# Designing a minibinder against a GIN domain-containing protein

The target was a GIN domain-containing protein from Candidatus Cryptobacteroides sp.

Target sequence: MESDSFELTMGDNSVLNNLEVQAKGTVKIESAKKANIGSVTVKAKKFEIVASGNSVVTGQIDVDRLSLSSSGSAEVSLTGKVKEAEIESSNSSKTLLTGSGSVLNISGKGSSAEVDASGFAVESSTIDVAGVTAKVAASANLELNLDKNSEVTYSGNPKIGIVKILNSSVLRK

Starting minibinder: DVEAELAAVLDENGVNLVRAPRRAREGSYEFEIEYVDPEVLVRVLKELMRILARHRGHLRITVGKAQ

The two are predicted to dock like this:
Amino acid sequence: MESDSFELTMGDNSVLNNLEVQAKGTVKIESAKKANIGSVTVKAKKFEIVASGNSVVTGQIDVDRLSLSSSGSAEVSLTGKVKEAEIESSNSSKTLLTGSGSVLNISGKGSSAEVDASGFAVESSTIDVAGVTAKVAASANLELNLDKNSEVTYSGNPKIGIVKILNSSVLRK
Amino acid sequence: DVEAELAAVLDENGVNLVRAPRRAREGSYEFEIEYVDPEVLVRVLKELMRILARHRGHLRITVGKAQ
């Protein structure tokens, strides 16, 4: 038990590499402008990450819950174990999530936002997006609510529930 | 004194504060610092986190201008 919680906000052109954080509760990292956070390792109950501007965040995680929000042209790449992951992707941001978990929910509104979780195996996924390209791997359930030129590529053989598909496409890989 | 320990870490590593450290609430300590060399920054963050873990505190750090 290194600490109860930890918050870090980085902006400008700041760089941070090789930070290891272990907390009993919540770790929050906010990255803005052109900040570059590389090789961060997070072990916690909850990891909250907010990336904006043209910032870059790369990390390895072992958390119960992930709350990831990316916007602007931010790029976030995370690898590890997450029981429940929530990703909000907007604008032209790019998110890569690799590993495994139980639940992955993707939301957001963009013009060219991308979420690649094809290497993140989960049981259930809900995708509620507009203008987002998403890739997911779901073994049991996949719920789709798609609008405004969204594209979802999925693997696995889940039960598929469709709330809405408007001007969007779904492909099985 | 937790505040004195935290301030000493910054001073020993040559890190400039943008404003005086402040206690927010329930053991939360807020620091706004000027950006420093990445190796110094990671060392400082590790030391601050270790101190606050001993005192069951929370660390909030801003590095550079986020807006």

All structures and all effects of sequence changes described here were inferred by computation, not measured.

## Helix 2 and strand 3

Here is what L45F did to the starting design, the first template: it lowered predicted affinity. In the binder's helix 2, Leu45 lay against the target's Leu8, Leu16 and Leu19. Phenylalanine reached the same leucines, but binder Tyr35 lost its hydrogen bond to the target's Val15 backbone, and binder Val42 left Leu16. The larger ring may have displaced its neighbours.

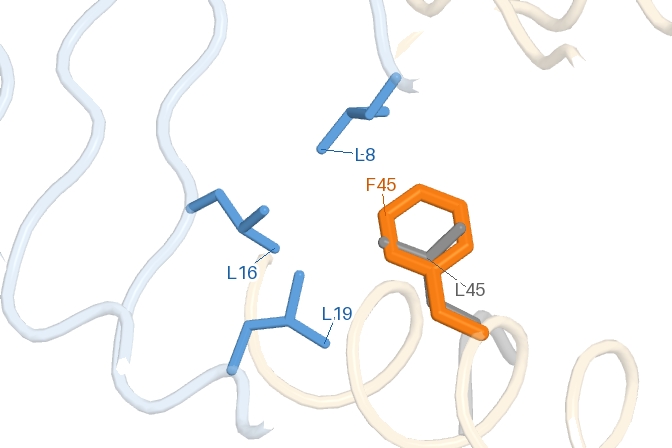
L45F beside Leu8, Leu16 and Leu19, with the old side chain in gray, the new one in orange and target residues in blue. Throughout, dashed lines are the polar contacts of just the one model drawn; the text follows the consensus of the predictions, so the two can differ.

When L59T was introduced into the template, predicted binding weakened. Leu59, in strand 3, touched the target's Phe6 and formed a backbone hydrogen bond with its Glu7. Threonine kept only the bond, while binder Val42 and His58 lost contact with target Leu19 and Asp4, respectively. Which loss mattered, if any, was unclear.

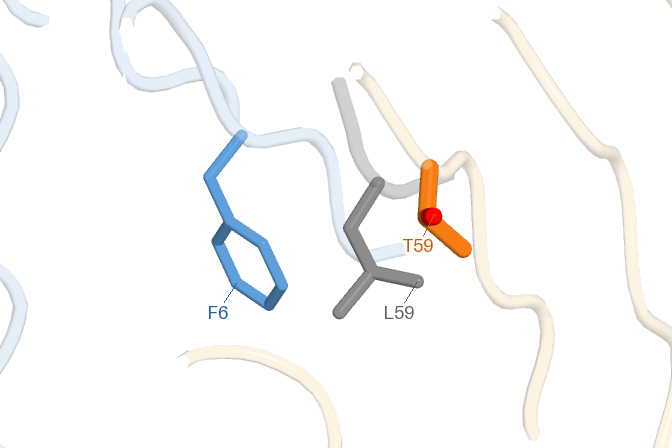
L59T beside target Phe6.

I61R + G64H made predicted binding far weaker, leaving no reliable bound arrangement. Ile61 had paired its backbone with the target's Glu7 and Thr9 and rested its side chain on Leu8, whereas binder loop residue Gly64 only grazed target Asp12. Burying a charge beside a leucine is costly, so arginine was the likelier cause, although histidine may have contributed.

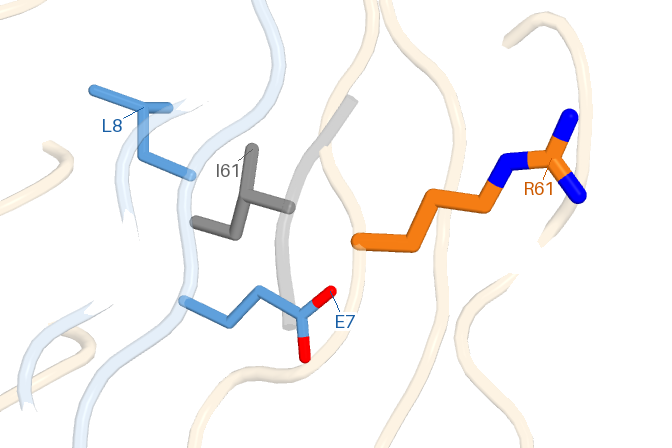
I61R beside target Glu7 and Leu8.

Relative to the template, K46W + T62L was predicted to bind about the same, and it was not retained. In helix 2, Lys46 had hardly reached the target's Asn18, and tryptophan met its Met1 instead. In strand 3, leucine touched target Thr9 as Thr62 had. The added hydrophobic surface brought no evident net benefit.

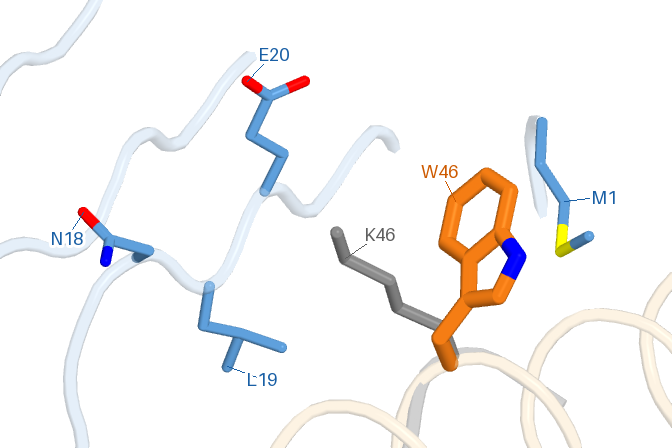
K46W with target Met1, Asn18, Leu19 and Glu20.

The L41Q + V63T candidate had far lower predicted affinity, and no binding mode could be assigned with confidence. Leu41 of helix 2 had covered the target's Leu16, while Val63 of strand 3 touched its Met10 and bonded to the Thr9 backbone. Both replacements put polar groups into oily surroundings, a plausible penalty that could not be apportioned between them.

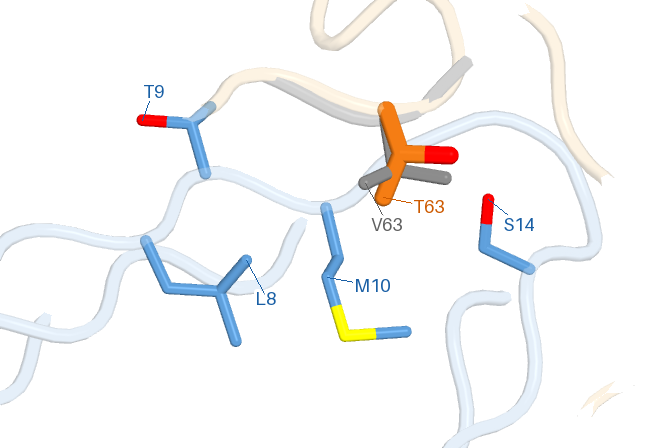
V63T with target Leu8, Thr9, Met10 and Ser14.

With L45Y in the template, predicted binding was greatly weakened, and the binder's placement became uncertain. Tyrosine brought a ring, as phenylalanine had, plus a hydroxyl needing a hydrogen-bond partner. The two results suggested that the target's Leu8, Leu16 and Leu19 accommodated an aromatic side chain poorly, especially a polar one.

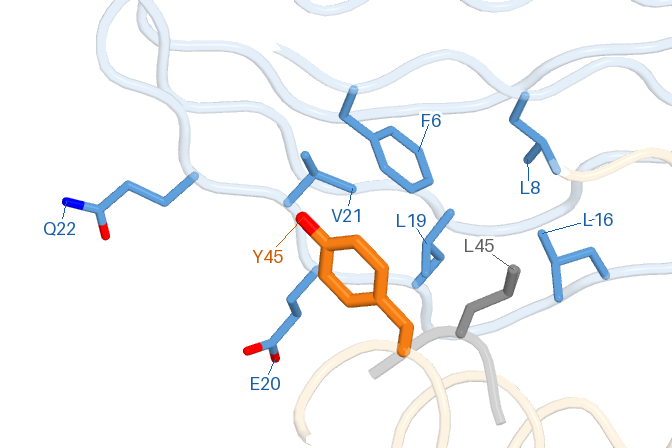
L45Y with nearby target residues, including Leu8, Leu16 and Leu19.

## Position 59 and the Val15 patch

L59P made predicted binding essentially no different, so the template stayed. Proline preserved the contact with target Phe6 and the backbone bond to Glu7, although binder His58 again left target Asp4. Proline has no amide hydrogen and often disrupts strands, but its carbonyl can still accept a hydrogen bond.

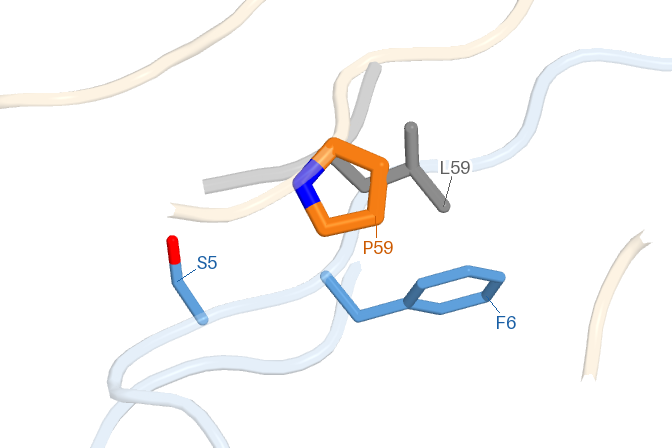
L59P beside target Ser5 and Phe6.

Relative to the template, L59G was also expected to bind about the same and was set aside. Glycine kept the bond to target Glu7 but gave up Phe6. Binder Ile61 picked up Phe6 and binder Leu41 reached target Met10, perhaps compensating, while the Tyr35 hydrogen bond and the His58 contact with target Asp4 disappeared. A side chain at position 59 thus seemed dispensable, and losing Phe6 could not alone explain the threonine result.

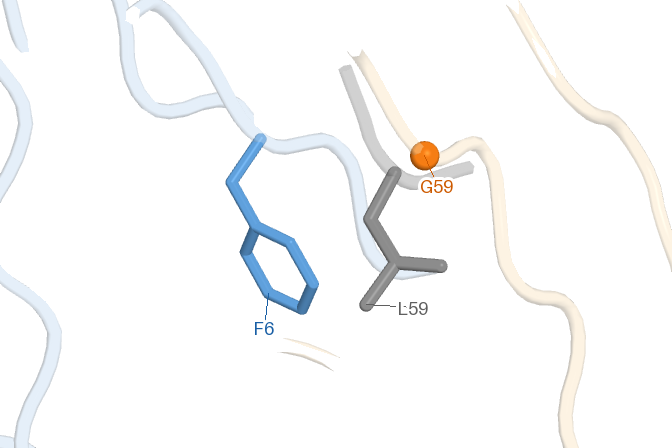
L59G beside target Phe6.

Y35V + P38E sharply lowered predicted affinity and yielded no trustworthy complex. The binder's loop residue Tyr35 had lain across the target's Ser14 and Val15, bonding to the Val15 backbone, and Pro38 of helix 2 had also touched Val15. Valine shortened the reach of one position, and glutamate placed a charge near a nonpolar side chain. Either could have been responsible.

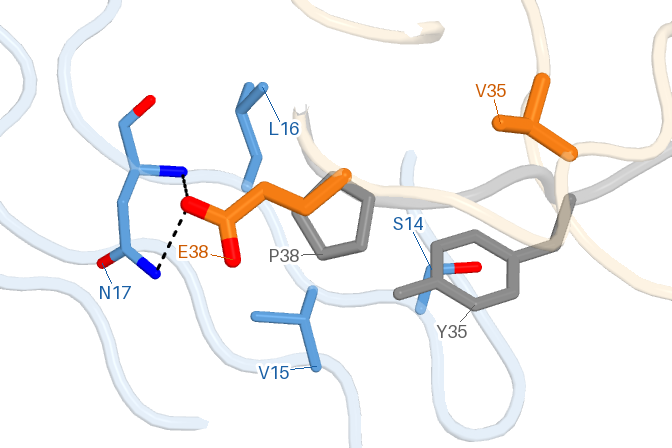
Y35V + P38E with target Ser14, Val15, Leu16 and Asn17.

## Binder loops and the paired strands

When G27R + G57I was introduced, predicted binding improved greatly, and this candidate became the template. Both positions lay in binder loops: Gly27 had no stable contact, and Gly57 only brushed the target's Ser3, Asp4 and Ser5. Arg27 formed a salt bridge with target Glu2 and a hydrogen bond to the Ser3 backbone. Ile57 bonded backbone to backbone with target Ser5, extending the strand pairing. Binder Leu52 also settled onto target Asp4 and Phe6, while Leu59 left Phe6. Together the replacements appeared to secure the target's acidic N-terminus, but their separate contributions were unknown.

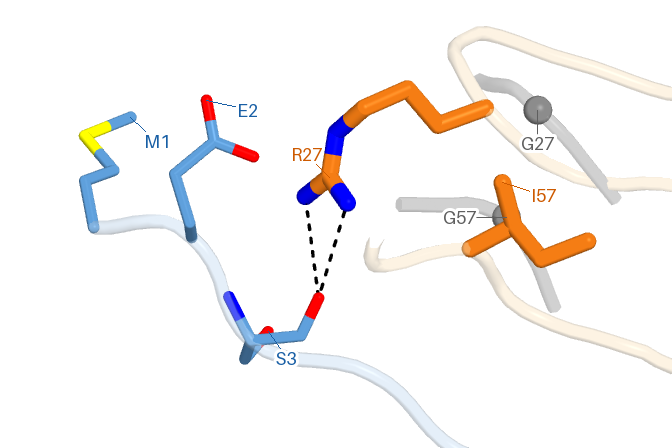
G27R + G57I with target Met1, Glu2 and Ser3.

I61T + V63I made predicted binding weaker. Thr61 retained its backbone bonds and target Leu8, but lost the Phe6 contact that Ile61 made in this template. Ile63 traded target Met10 for Ser14 and added a backbone bond to Gly11. Elsewhere, binder Tyr35 left target Ser14 and Val15, and Leu52 left target Asp4. Reduced nonpolar packing may have outweighed the gains, which included binder Leu59 touching target Phe6 and Lys65 bonding to target Lys33.

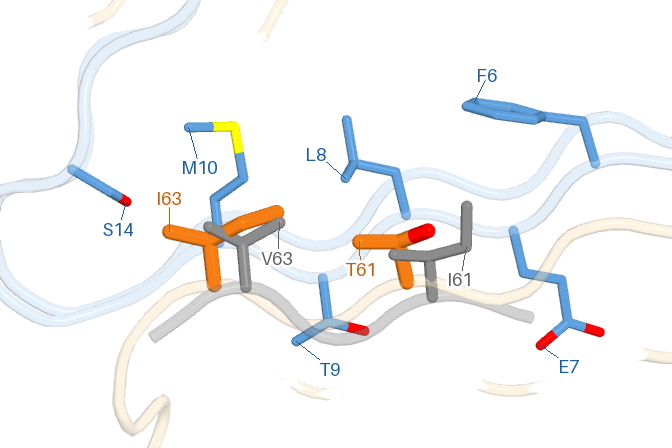
I61T + V63I along target residues Phe6 to Met10, with Ser14.

Relative to the template, P38L + M49F was predicted to bind far worse, with no dependable docked structure. Within helix 2, Pro38 had touched the target's Val15, and Met49 its Phe6 and Val21. A rigid ring might have crowded the space that flexible methionine occupied. However, both candidates that replaced Pro38 lost a well-defined complex, so that change was equally suspect.

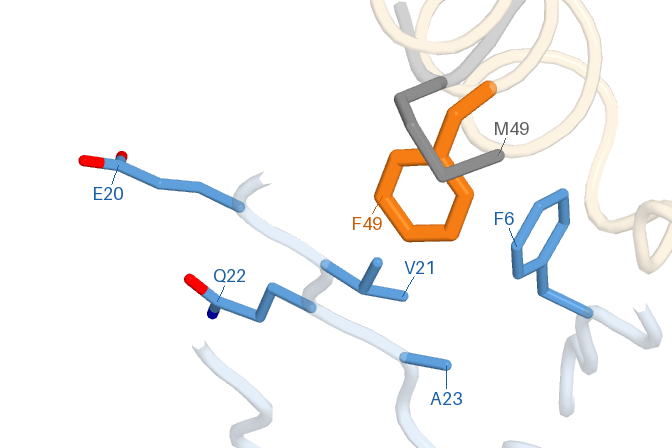
M49F, laid onto the earlier design's pose, with target Phe6 and Glu20 to Ala23.

R60V lowered predicted affinity. In strand 3, both arginine and valine lay against the target's Glu7, and binder Leu59 regained target Phe6, so the contacts did not explain the decline. Arg60 had formed a salt bridge with Glu7 in the starting design, though not in this template, and its charge may still have helped near that acid.

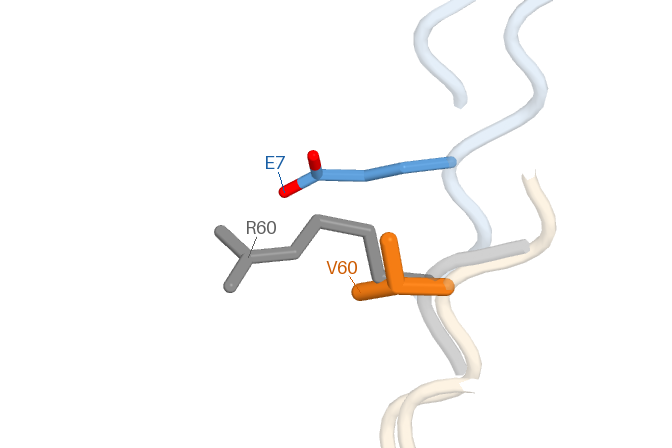
R60V beside target Glu7.

## The surface around Phe6

When M49L was introduced, predicted binding improved, and the candidate became the new template. Leucine kept methionine's contacts with the target's Phe6 and Val21 and added Leu19. Its branched side chain, similar in volume and favourable in a helix, probably fitted this hydrophobic patch more closely.

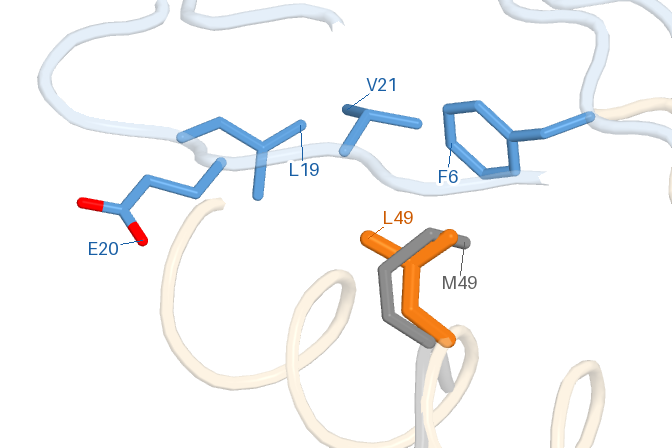
M49L with target Phe6, Leu19, Glu20 and Val21.

I57V + A66V made predicted binding far weaker. Val57 scarcely touched the target's Ser5 and lacked the backbone bond made by Ile57. Binder Arg27, Leu52 and Arg56 also lost interactions with target Ser3, Asp4 and Glu2, respectively. In the binder's tail, where Ala66 had made only glancing contacts, valine met target Thr9, and neighbouring Lys65 touched target Asp12. The losses clustered near position 57, pointing to that replacement without ruling out A66V.

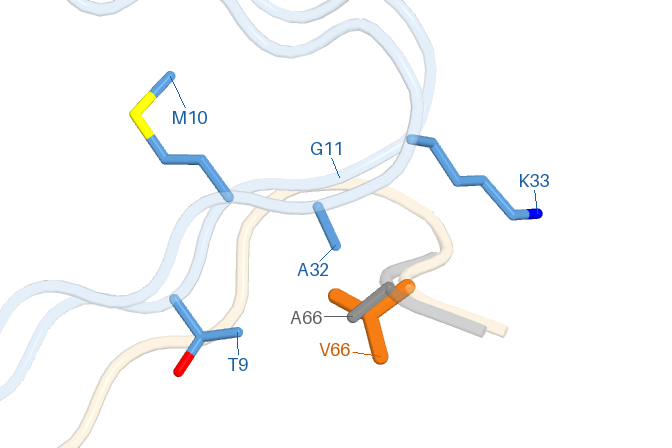
A66V with target Thr9, Met10, Gly11, Ala32 and Lys33.

Relative to the template, L52F was expected to bind worse. Leu52 of helix 2 had rested on the target's Asp4 and Phe6, but phenylalanine held no lasting contact. Binder Leu49 also lost target Leu19 and Val21, and Arg27 lost its bond to target Ser3. The ring apparently did not fit and disturbed the surrounding packing.

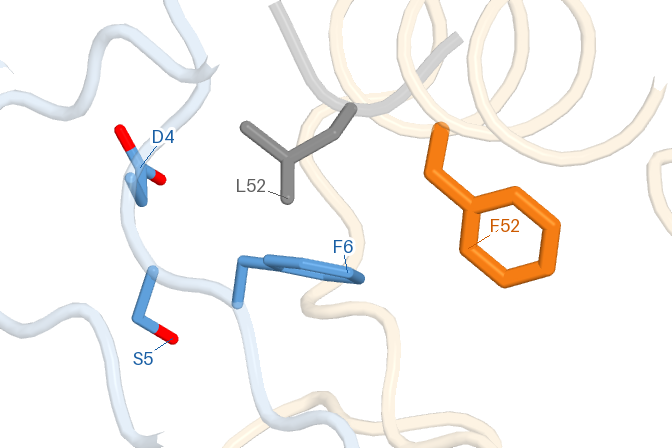
L52F with target Asp4, Ser5 and Phe6.

## The whole interface

The best design carried G27R + M49L + G57I. It was predicted to bind far better than the starting design, through a confidently modelled interface.

Final minibinder: DVEAELAAVLDENGVNLVRAPRRARERSYEFEIEYVDPEVLVRVLKELLRILARHRIHLRITVGKAQ

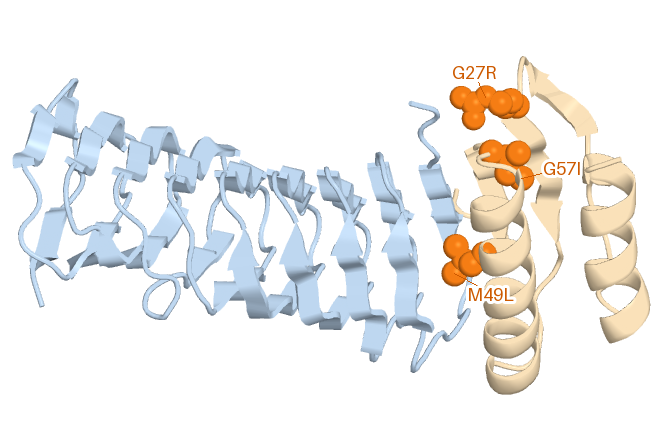
The final complex, with the target in pale blue, the binder in pale orange and side chains that differ from the start as orange spheres.

The predictions favoured a binder whose residues 57 to 63 paired backbone to backbone with the target from Ser5 to Gly11, beside a helix covering the target's Phe6, Met10, Leu16, Leu19 and Val21. Medium-sized aliphatic side chains suited this surface: leucine at binder positions 41, 45, 49 and 52, isoleucine at 61 and valine at 63. At the margins, the favoured design had Arg27 and Arg60 facing the target's Glu2 and Glu7, Ile57 beside its Ser5, and Tyr35 and Pro38 over its Ser14 and Val15. Binder positions 46 and 62 appeared tolerant, and 59 accepted proline or glycine, though threonine fared worse.

The predictions disfavoured aromatic rings at binder positions 45 and 52, and valine in place of Arg60. Phenylalanine at 49, polar residues at 41, 61 or 63, valine at 57 and replacement of Tyr35 or Pro38 also looked best avoided, although that evidence came only from paired replacements.